# Substitutions in a minibinder against a Caldivirga protein

The target was the glycosyltransferase subfamily 4-like N-terminal domain-containing protein from Caldivirga.

Target sequence: MRIIGFSWEYPRIGSPLTDLQYLVASVSSALKALGHEVVIITQGGGQTPDFDGIKVINFDLPIKDYPNVVSYGLSSSVQVIANMRYRVNGEFNKVICFEWGGCVMGLLAKVTQPCCLNADVNCIALSTEYERGDPDGNIISSSIASIEGWVFRQCDRVYGLKQRTVDYFKNRFNINADYVPTIDELARVVVK

Starting binder sequence: GLTKDEKFDILMNELLDAIKEFFDVGEKYDNSDGADIEEITKENEKKVDKLIAIFQKMLDTLGQ

Computed backbone of the complex, before any changes:
């Protein structure tokens, strides 16, 4: 099937991999190995690795200075979708969103891009803000957690790679995420 | 009537303006000496609620 993914990050030539970059590349490669066509929408500019059968569209957004991750994440995600508008043709069966930033992009794509109109929206999360930050004691972290709770709830399905993350989805967001501990299994179940 | 592209542009600008307001509250928090932290925290919650409300409006309006 045809699958479109949304992520703030993708591997970049000449830089070490972040955990998110590894996840996006690994899931994309596993889906390709199953015979799916994969397109990744991302941002940050620069050169991305050439993976056979995986098309990467990497936007180099003009505004780069932001005072915090919330302002950066929301502004960059909206601008990606504004710049993507009608540049991707055909029809996708699945939207895959990596983390809350991917969810902002993928949810907006679902309602603005003809190629995403009939796709269901699937979130893959490495962690929640309750694992990374301190939502009870820090206003930026609290803001991220609020946005996370809202965007994750808008997705048709949410997947976590760690039982702890799935527990946080249930206990803090009241979301029943699917626990899928390996990339190969994740690629098999997200396309169902 | 407005096209979907025109609706998106209007709503995107509303969201970008709300993000600037949220940024301004973050500056108040960073510059506070602690006396007004509770009030700034309440203001921050309102700005996050506004961001979410605009996102919801985008999904509802553009999904029709």
């Amino acid at each position: 099937m045809r699958i479109i993914g949304f992520s703030w990050e993708y591997p970049r030539i000449g830089s070490p991999l972040t955990d998110l970059q590894y996840l996006v590349a690994s899931v994309s490669s596993a889906l390709k190995a199953l015979g799916h066509e994969v397109v990744i929408i991302t941002q940050g500019g620069g050169q991305t690795p050439d993976f056979d059968g995986i098309k990467v569209i990497n936007f180099d957004l003009p505004i780069k200075d932001y005072p915090n991750v919330v302002s950066y994440g929301l502004s960059s995600s909206v601008q990606v979708i504004a710049n993507m508008r009608y540049r991707v043709n055909g029809e996708f069966n699945k939207v895959i969103c990596f983390e809350w930033g991917g969810c902002v992009m993928g949810l907006l794509a679902k309602v603005t891009q003809p190629c995403c109109l009939n796709a269901d929206v699937n979130c893959i999360a490495l962690s929640t803000e309750y694992e990374r930050g301190d939502p009870d004691g820090n206003i930026i972290s609290s803001s991220i957690a609020s946005i996370e709770g809202w965007v994750f709830r808008q997705c048709d399905r949410v997947y976590g790679l760690k039982q702890r993350t799935v527990d946080y989805f249930k206990n803090r967001f009241n979301i029943n995420a699917d626990y899928v501990p390996t990339i190969d299994e994740l690629a098999r179940v997200v396309v169902k | 009537g407005l096209t979907k592209d025109e609706k998106f542009d209007i709503l995107m600008n509303e969201l970008l303006d709300a993000i600037k307001e949220f940024f301004d509250v973050g500056e108040k928090y960073d510059n506070s000496d602690g006396a007004d932290i509770e009030e700034i925290t309440k203001e921050n919650e309102k700005k996050v609620d506004k961001l979410i409300a605009i996102f919801q409006k985008m999904l509802d309006t553009l999904g029709q």

All structures and binding effects described here were predicted by computer rather than measured.

## 1. Phe22Met

The Phe22Met candidate's predicted affinity was lower than that of the starting binder, which remained the working design. In the binder's first helix, Phe22 had rested against target Val70 and Ser143. Methionine kept Val70 but lost Ser143, while binder Phe23 picked up target Ser71. The broad aromatic ring probably bridged Val70 and Ser143 better than a slender chain could.

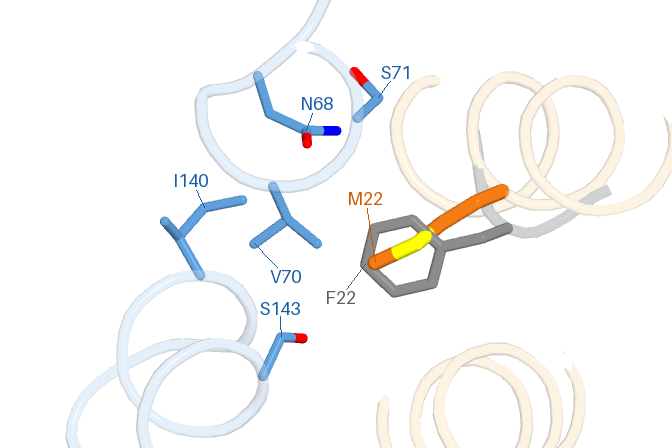
Phe22Met near target Val70, Ser71 and Ser143, with the old side chain in gray, the new one in orange and target residues in blue. Dashes in these pictures mark polar contacts in a single prediction; the text goes by what most predictions agree on, which may be fewer bonds.

## 2. Leu62Gln

Introducing Leu62Gln sharply lowered the binder's predicted affinity. Leu62, near the end of the second helix, had made a nonpolar contact with target Val111. The glutamine candidate could not be placed reliably on the target, so its contacts were unknown. A polar amide was plausibly a poor partner for valine, whose side chain offers no hydrogen bonds.

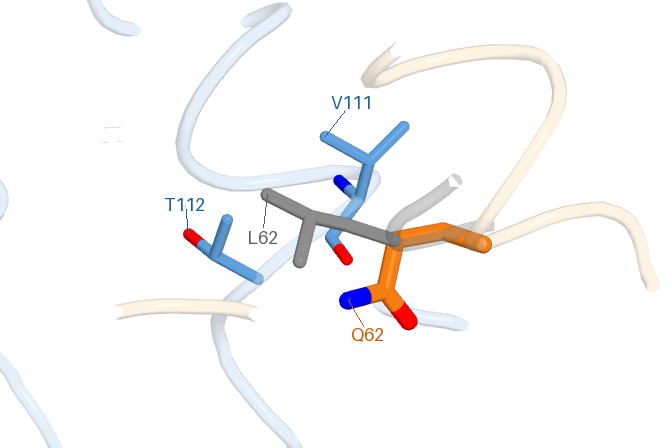
Leu62Gln beside target Val111 and Thr112.

## 3. Ile52Phe

When the binder underwent Ile52Phe, the complex was expected to form far less readily. Ile52, in the second helix, had lain against target Trp150, but with phenylalanine no trustworthy bound arrangement emerged. Aromatic rings can pair well when they have room to align; here the larger side chain may simply have crowded the tryptophan.

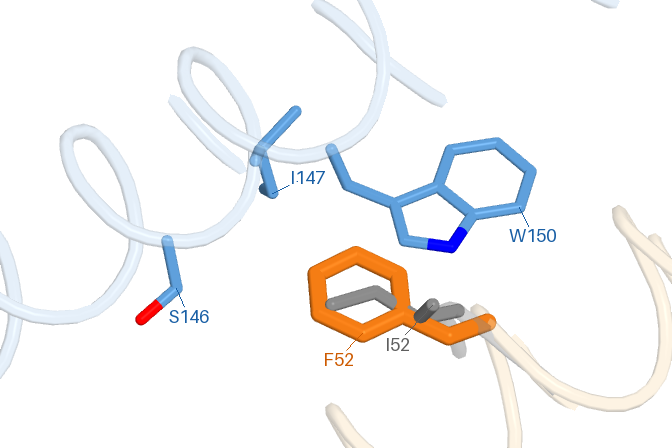
Ile52Phe with target Ser146, Ile147 and Trp150.

## 4. Leu62Met

Applied to the working design, Leu62Met was predicted to be detrimental to binding. Methionine preserved leucine's contact with target Val111 and also reached Thr112, so the contacts alone did not explain the decline. Staying nonpolar may have made it less damaging than glutamine, while its flexible chain perhaps cost more to hold in place than leucine's.

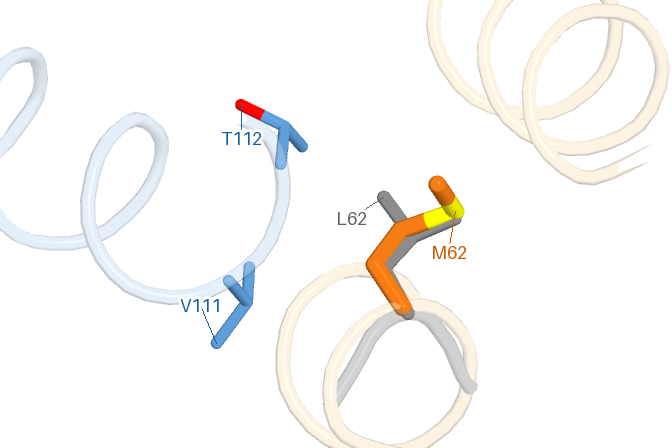
Leu62Met next to target Val111 and Thr112.

## 5. Leu62Val

With Leu62Val in place, the target was predicted to be engaged far worse than by the working design. The binder's placement became too uncertain to tell whether the contact with target Val111 survived. Valine is nonpolar, but shorter than leucine and less favorable in a helix. Taken with glutamine and methionine, it suggested that this position needed both hydrophobicity and reach.

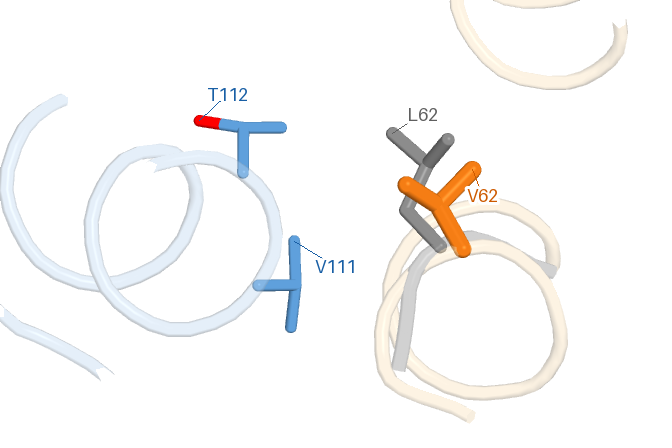
Leu62Val shown with target Val111 and Thr112.

## 6. Leu59Arg

Grafting Leu59Arg onto the working design greatly loosened its modelled grip. Leu59, in the second helix, had nestled among target Leu107, Val111 and Trp150. The arginine candidate yielded no dependable complex to inspect. A likely difficulty was the cost of stripping water from a long, charged side chain to fit it into this hydrophobic patch.

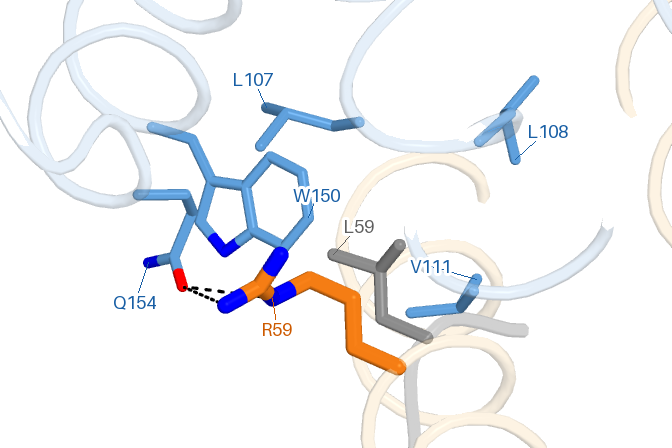
Leu59Arg among target Leu107, Val111, Trp150 and Gln154.

## 7. Asp5Glu

The Asp5Glu candidate's computed affinity fell below that of the working design. Early in the first helix, Asp5 had leaned on target Tyr86 and hydrogen-bonded to it. Glutamate, with the same charge and an extra methylene, instead formed a salt bridge with target Arg85, and binder Thr41 gained contact with target Ile139. These additions apparently did not repay the loss of Tyr86.

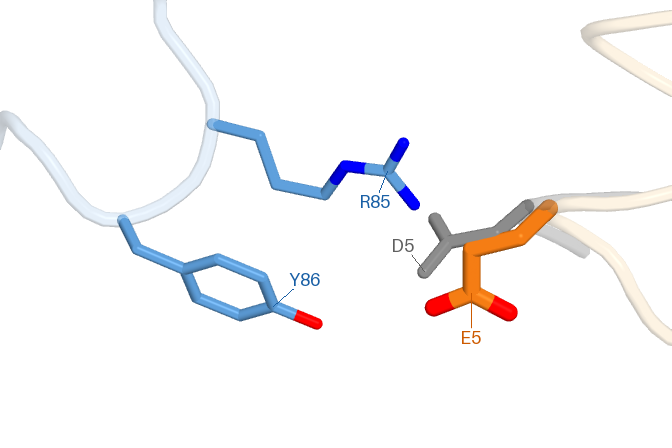
Asp5Glu beside target Arg85 and Tyr86.

## 8. Gly26Val

Introducing Gly26Val greatly raised the binder's predicted affinity. Gly26, late in the first helix, had made no consistent contact with the target, whereas valine reached target Ile140. The gain probably came from covering a nonpolar surface that glycine left open, and replacing a very flexible residue may also have steadied the helix. This candidate became the working design, so Val26 was carried forward.

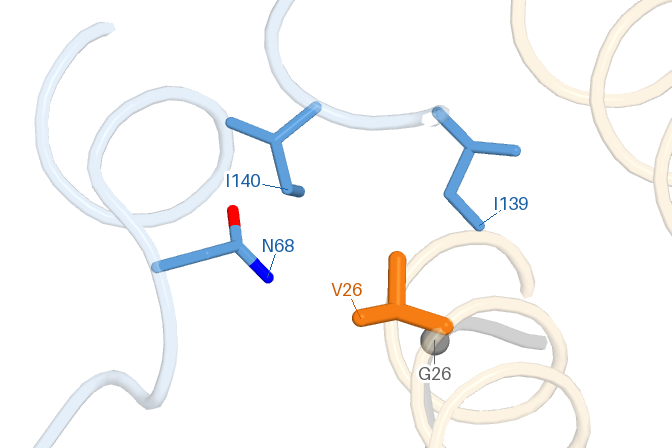
Gly26Val near target Asn68, Ile139 and Ile140.

## 9. Leu59Trp

Once the new working design underwent Leu59Trp, its complex was predicted to form much less readily. Tryptophan retained leucine's contacts with target Leu107 and Val111 but exchanged Trp150 for Lys110. Although binder Phe23 gained target Ser71, binder Lys4 lost its hydrogen bond to the target Val111 backbone, and binder Phe8 and Leu16 parted from target Ala82 and Ser75, respectively. The bulky ring seemingly disturbed the seating of the neighboring helix.

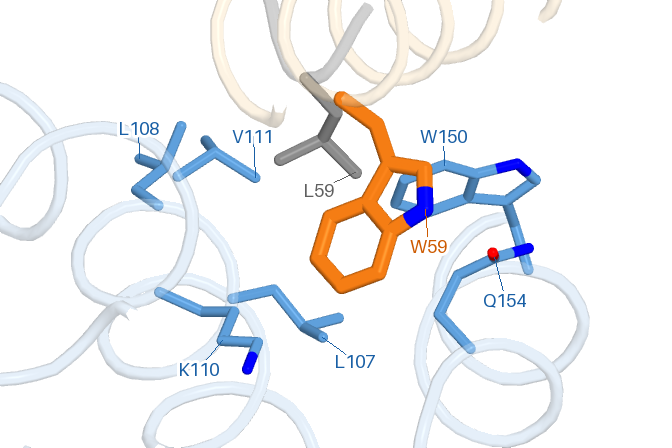
Leu59Trp among target Leu107, Lys110, Val111 and Trp150.

## 10. Leu51Phe

Leu51Phe was predicted to be strongly detrimental to binding. Both side chains touched target Leu74 from the second helix, but contacts shifted elsewhere. Binder Leu15, Phe23 and Phe55 gained target Leu108, Ser71 and Leu107, respectively, while binder Lys4, Phe8 and Leu16 lost target Val111, Ile81 and Ser75. Such scattered changes suggested that the ring fitted only by displacing the helices.

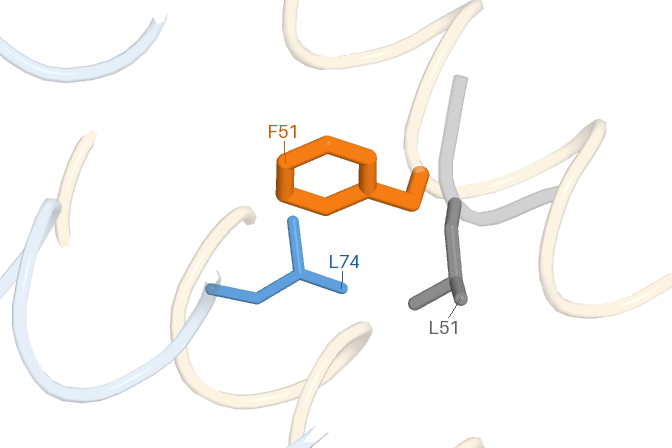
Leu51Phe against target Leu74.

## 11. Asn44Trp

With Asn44Trp in place, modelled engagement of the target was worse than with the working design. In the second helix, tryptophan kept asparagine's contact with target Ile139 and its hydrogen bond to Ser143, and added Ile140. Binder Phe22 and Phe23 also gained contacts, but binder Leu16 lost target Ser75, and binder Ile19 lost target Ser71 and Leu74. Extra packing at one end appeared to come at the expense of the center.

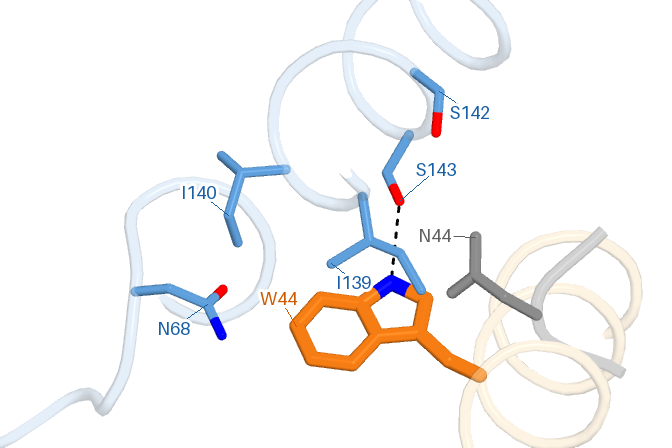
Asn44Trp with target Ile139, Ile140 and Ser143.

## 12. Asp5Trp

Grafting Asp5Trp onto the working design left its predicted grip about the same, and the substitution was not kept. In this background, Asp5 had touched and hydrogen-bonded to target Arg85 and Tyr86, with a salt bridge to the arginine. Tryptophan gave up the polar links to Arg85 but still touched both residues, kept a hydrogen bond to Tyr86 and extended to target Thr112 and Gln113. Broader packing may have balanced the lost charge pairing.

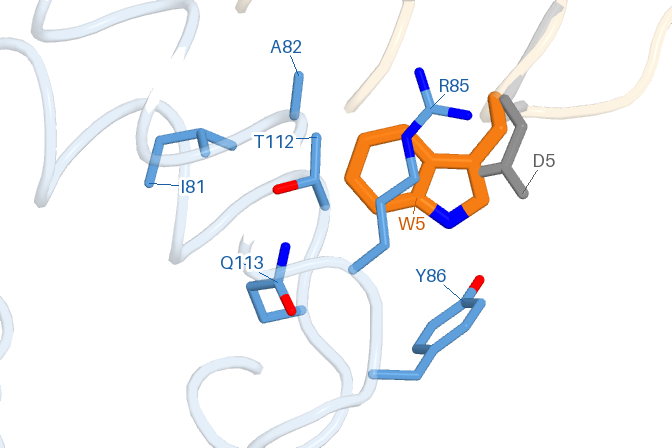
Asp5Trp near target Arg85, Tyr86, Thr112 and Gln113.

## 13. Phe55His

The Phe55His candidate's predicted affinity was far below that of the working design. From the second helix, Phe55 had pressed against target Val104, Leu108 and Trp150. Histidine held on to Trp150 and met target Leu74, but lost Val104 and Leu108. Its smaller, more polar ring probably filled this hydrophobic pocket poorly, even though it too was aromatic.

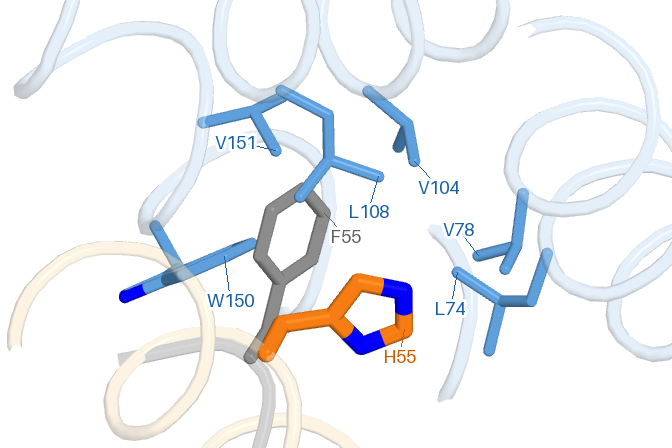
Phe55His among target Leu74, Val104, Leu108 and Trp150.

## 14. Phe22Glu

Introducing Phe22Glu lowered the binder's computed affinity. Glutamate replaced the ring's packing against target Val70 and Ser143 with a hydrogen bond to Ser143. That bond was apparently worth less than the lost surface, perhaps because a carboxylate already bonds well with water. As with methionine, the result pointed to the value of spanning both target residues.

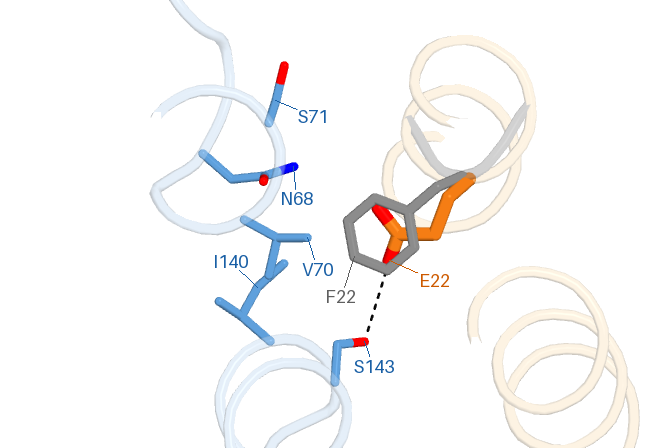
Phe22Glu near target Val70 and Ser143.

## 15. Leu51His

When the binder underwent Leu51His, the complex was expected to form far less readily. Histidine still touched target Leu74, but binder Ile19 lost that same residue, and binder Phe22 and Val26 lost target Ser143 and Ile140, respectively. Both a polar and a nonpolar ring had now fared badly here, suggesting that leucine's shape helped position the first helix against the target.

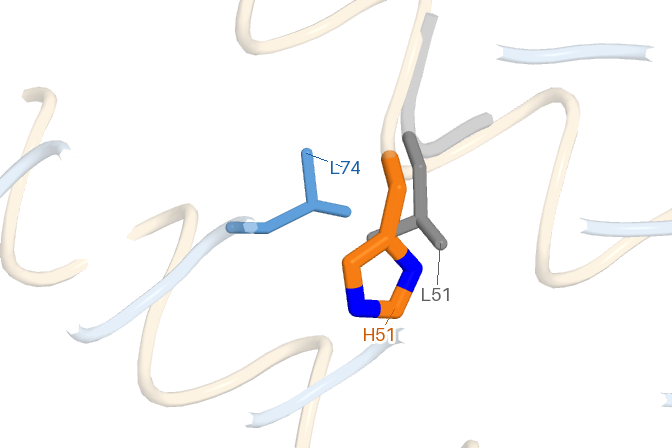
Leu51His beside target Leu74.

## 16. Phe8Asn

Applied to the working design, Phe8Asn was predicted to harm binding. Phe8, in the first helix, had covered target Ile81, Ala82, Arg85 and Thr112, of which asparagine retained only Thr112. Binder Lys4 and Asp5 also lost their hold on target Val111 and Tyr86, respectively, though binder Met12, Leu15 and Phe22 found new nonpolar contacts. The ring likely anchored this end of the helix, supporting its neighbors' hydrogen bonds.

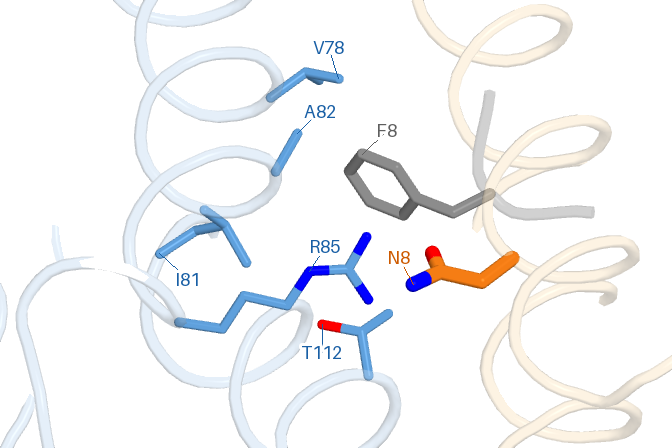
Phe8Asn with target Ile81, Ala82, Arg85 and Thr112.

## 17. Phe23Asp

With Phe23Asp in place, the target was predicted to be engaged better than by the working design. Phe23, in the first helix, had touched only Pro67 in a target loop. Aspartate preserved that contact and added hydrogen bonds to target Asn68 and Ser71, while binder Phe55 gained target Leu107. A compact hydrogen-bond acceptor seemingly suited this polar edge and, unlike Phe22Glu, sacrificed no packing partner. The substitution joined Val26 in the working design.

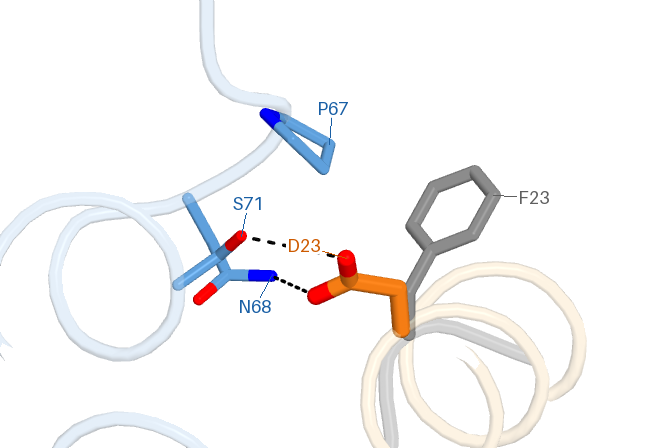
Phe23Asp beside target Pro67, Asn68 and Ser71.

## 18. Lys4Met

Grafting Lys4Met onto the working design left its modelled grip essentially unchanged, and lysine was retained. At the start of the first helix, Lys4 had donated a hydrogen bond to the backbone of target Val111, a residue that methionine merely grazed. The bond probably contributed little, as is common where water competes for the same groups.

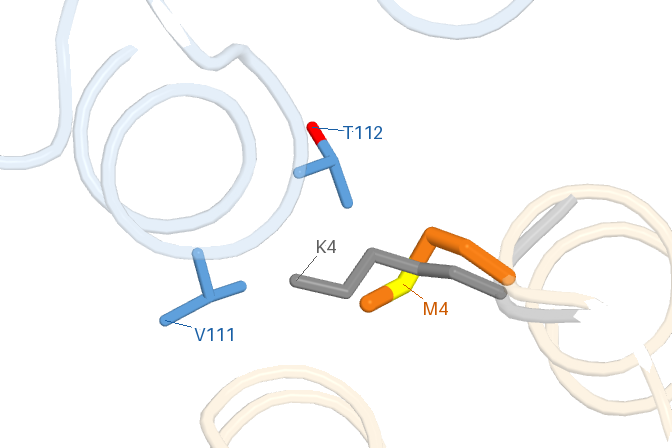
Lys4Met near target Val111 and Thr112.

## The best design

The highest-ranked candidate carried Gly26Val and Phe23Asp. It was predicted to bind far better than the starting binder, and its interface was modelled with confidence.

Final binder sequence: GLTKDEKFDILMNELLDAIKEFDDVVEKYDNSDGADIEEITKENEKKVDKLIAIFQKMLDTLGQ

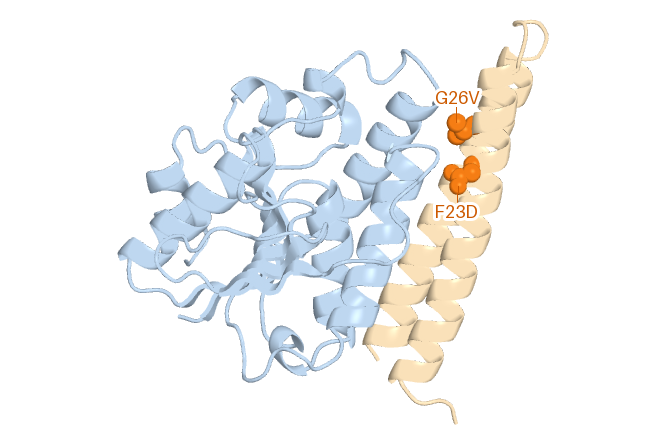
The whole final complex, with the target in pale blue, the binder in pale orange and the side chains from Phe23Asp and Gly26Val as orange spheres.

## What this target wants from a binder

The predictions favored a closely fitted hydrophobic face across both binder helices. On the second helix, that meant Leu51 against target Leu74, Ile52 against target Trp150, Phe55 at target Val104 and Leu108, and Leu59 and Leu62 around target Val111. On the first, they favored aromatic rings at positions 8 and 22, facing target Ile81 and Val70, respectively.

The predicted gains lay near one end of this face: a small hydrophobic side chain at binder position 26 to meet target Ile140, and a short acceptor at position 23 for target Asn68 and Ser71. At the other end, binder position 4 tolerated methionine, and position 5 did best with side chains that kept hold of target Tyr86.

The predictions argued against rings at binder positions 51, 52 and 59, polar or charged replacements at 8, 22, 51, 55, 59 and 62, methionine at 22 or 62, and a shorter side chain at 62. Added contacts alone were an unreliable guide, as the favored substitutions gained partners while leaving the existing interface intact.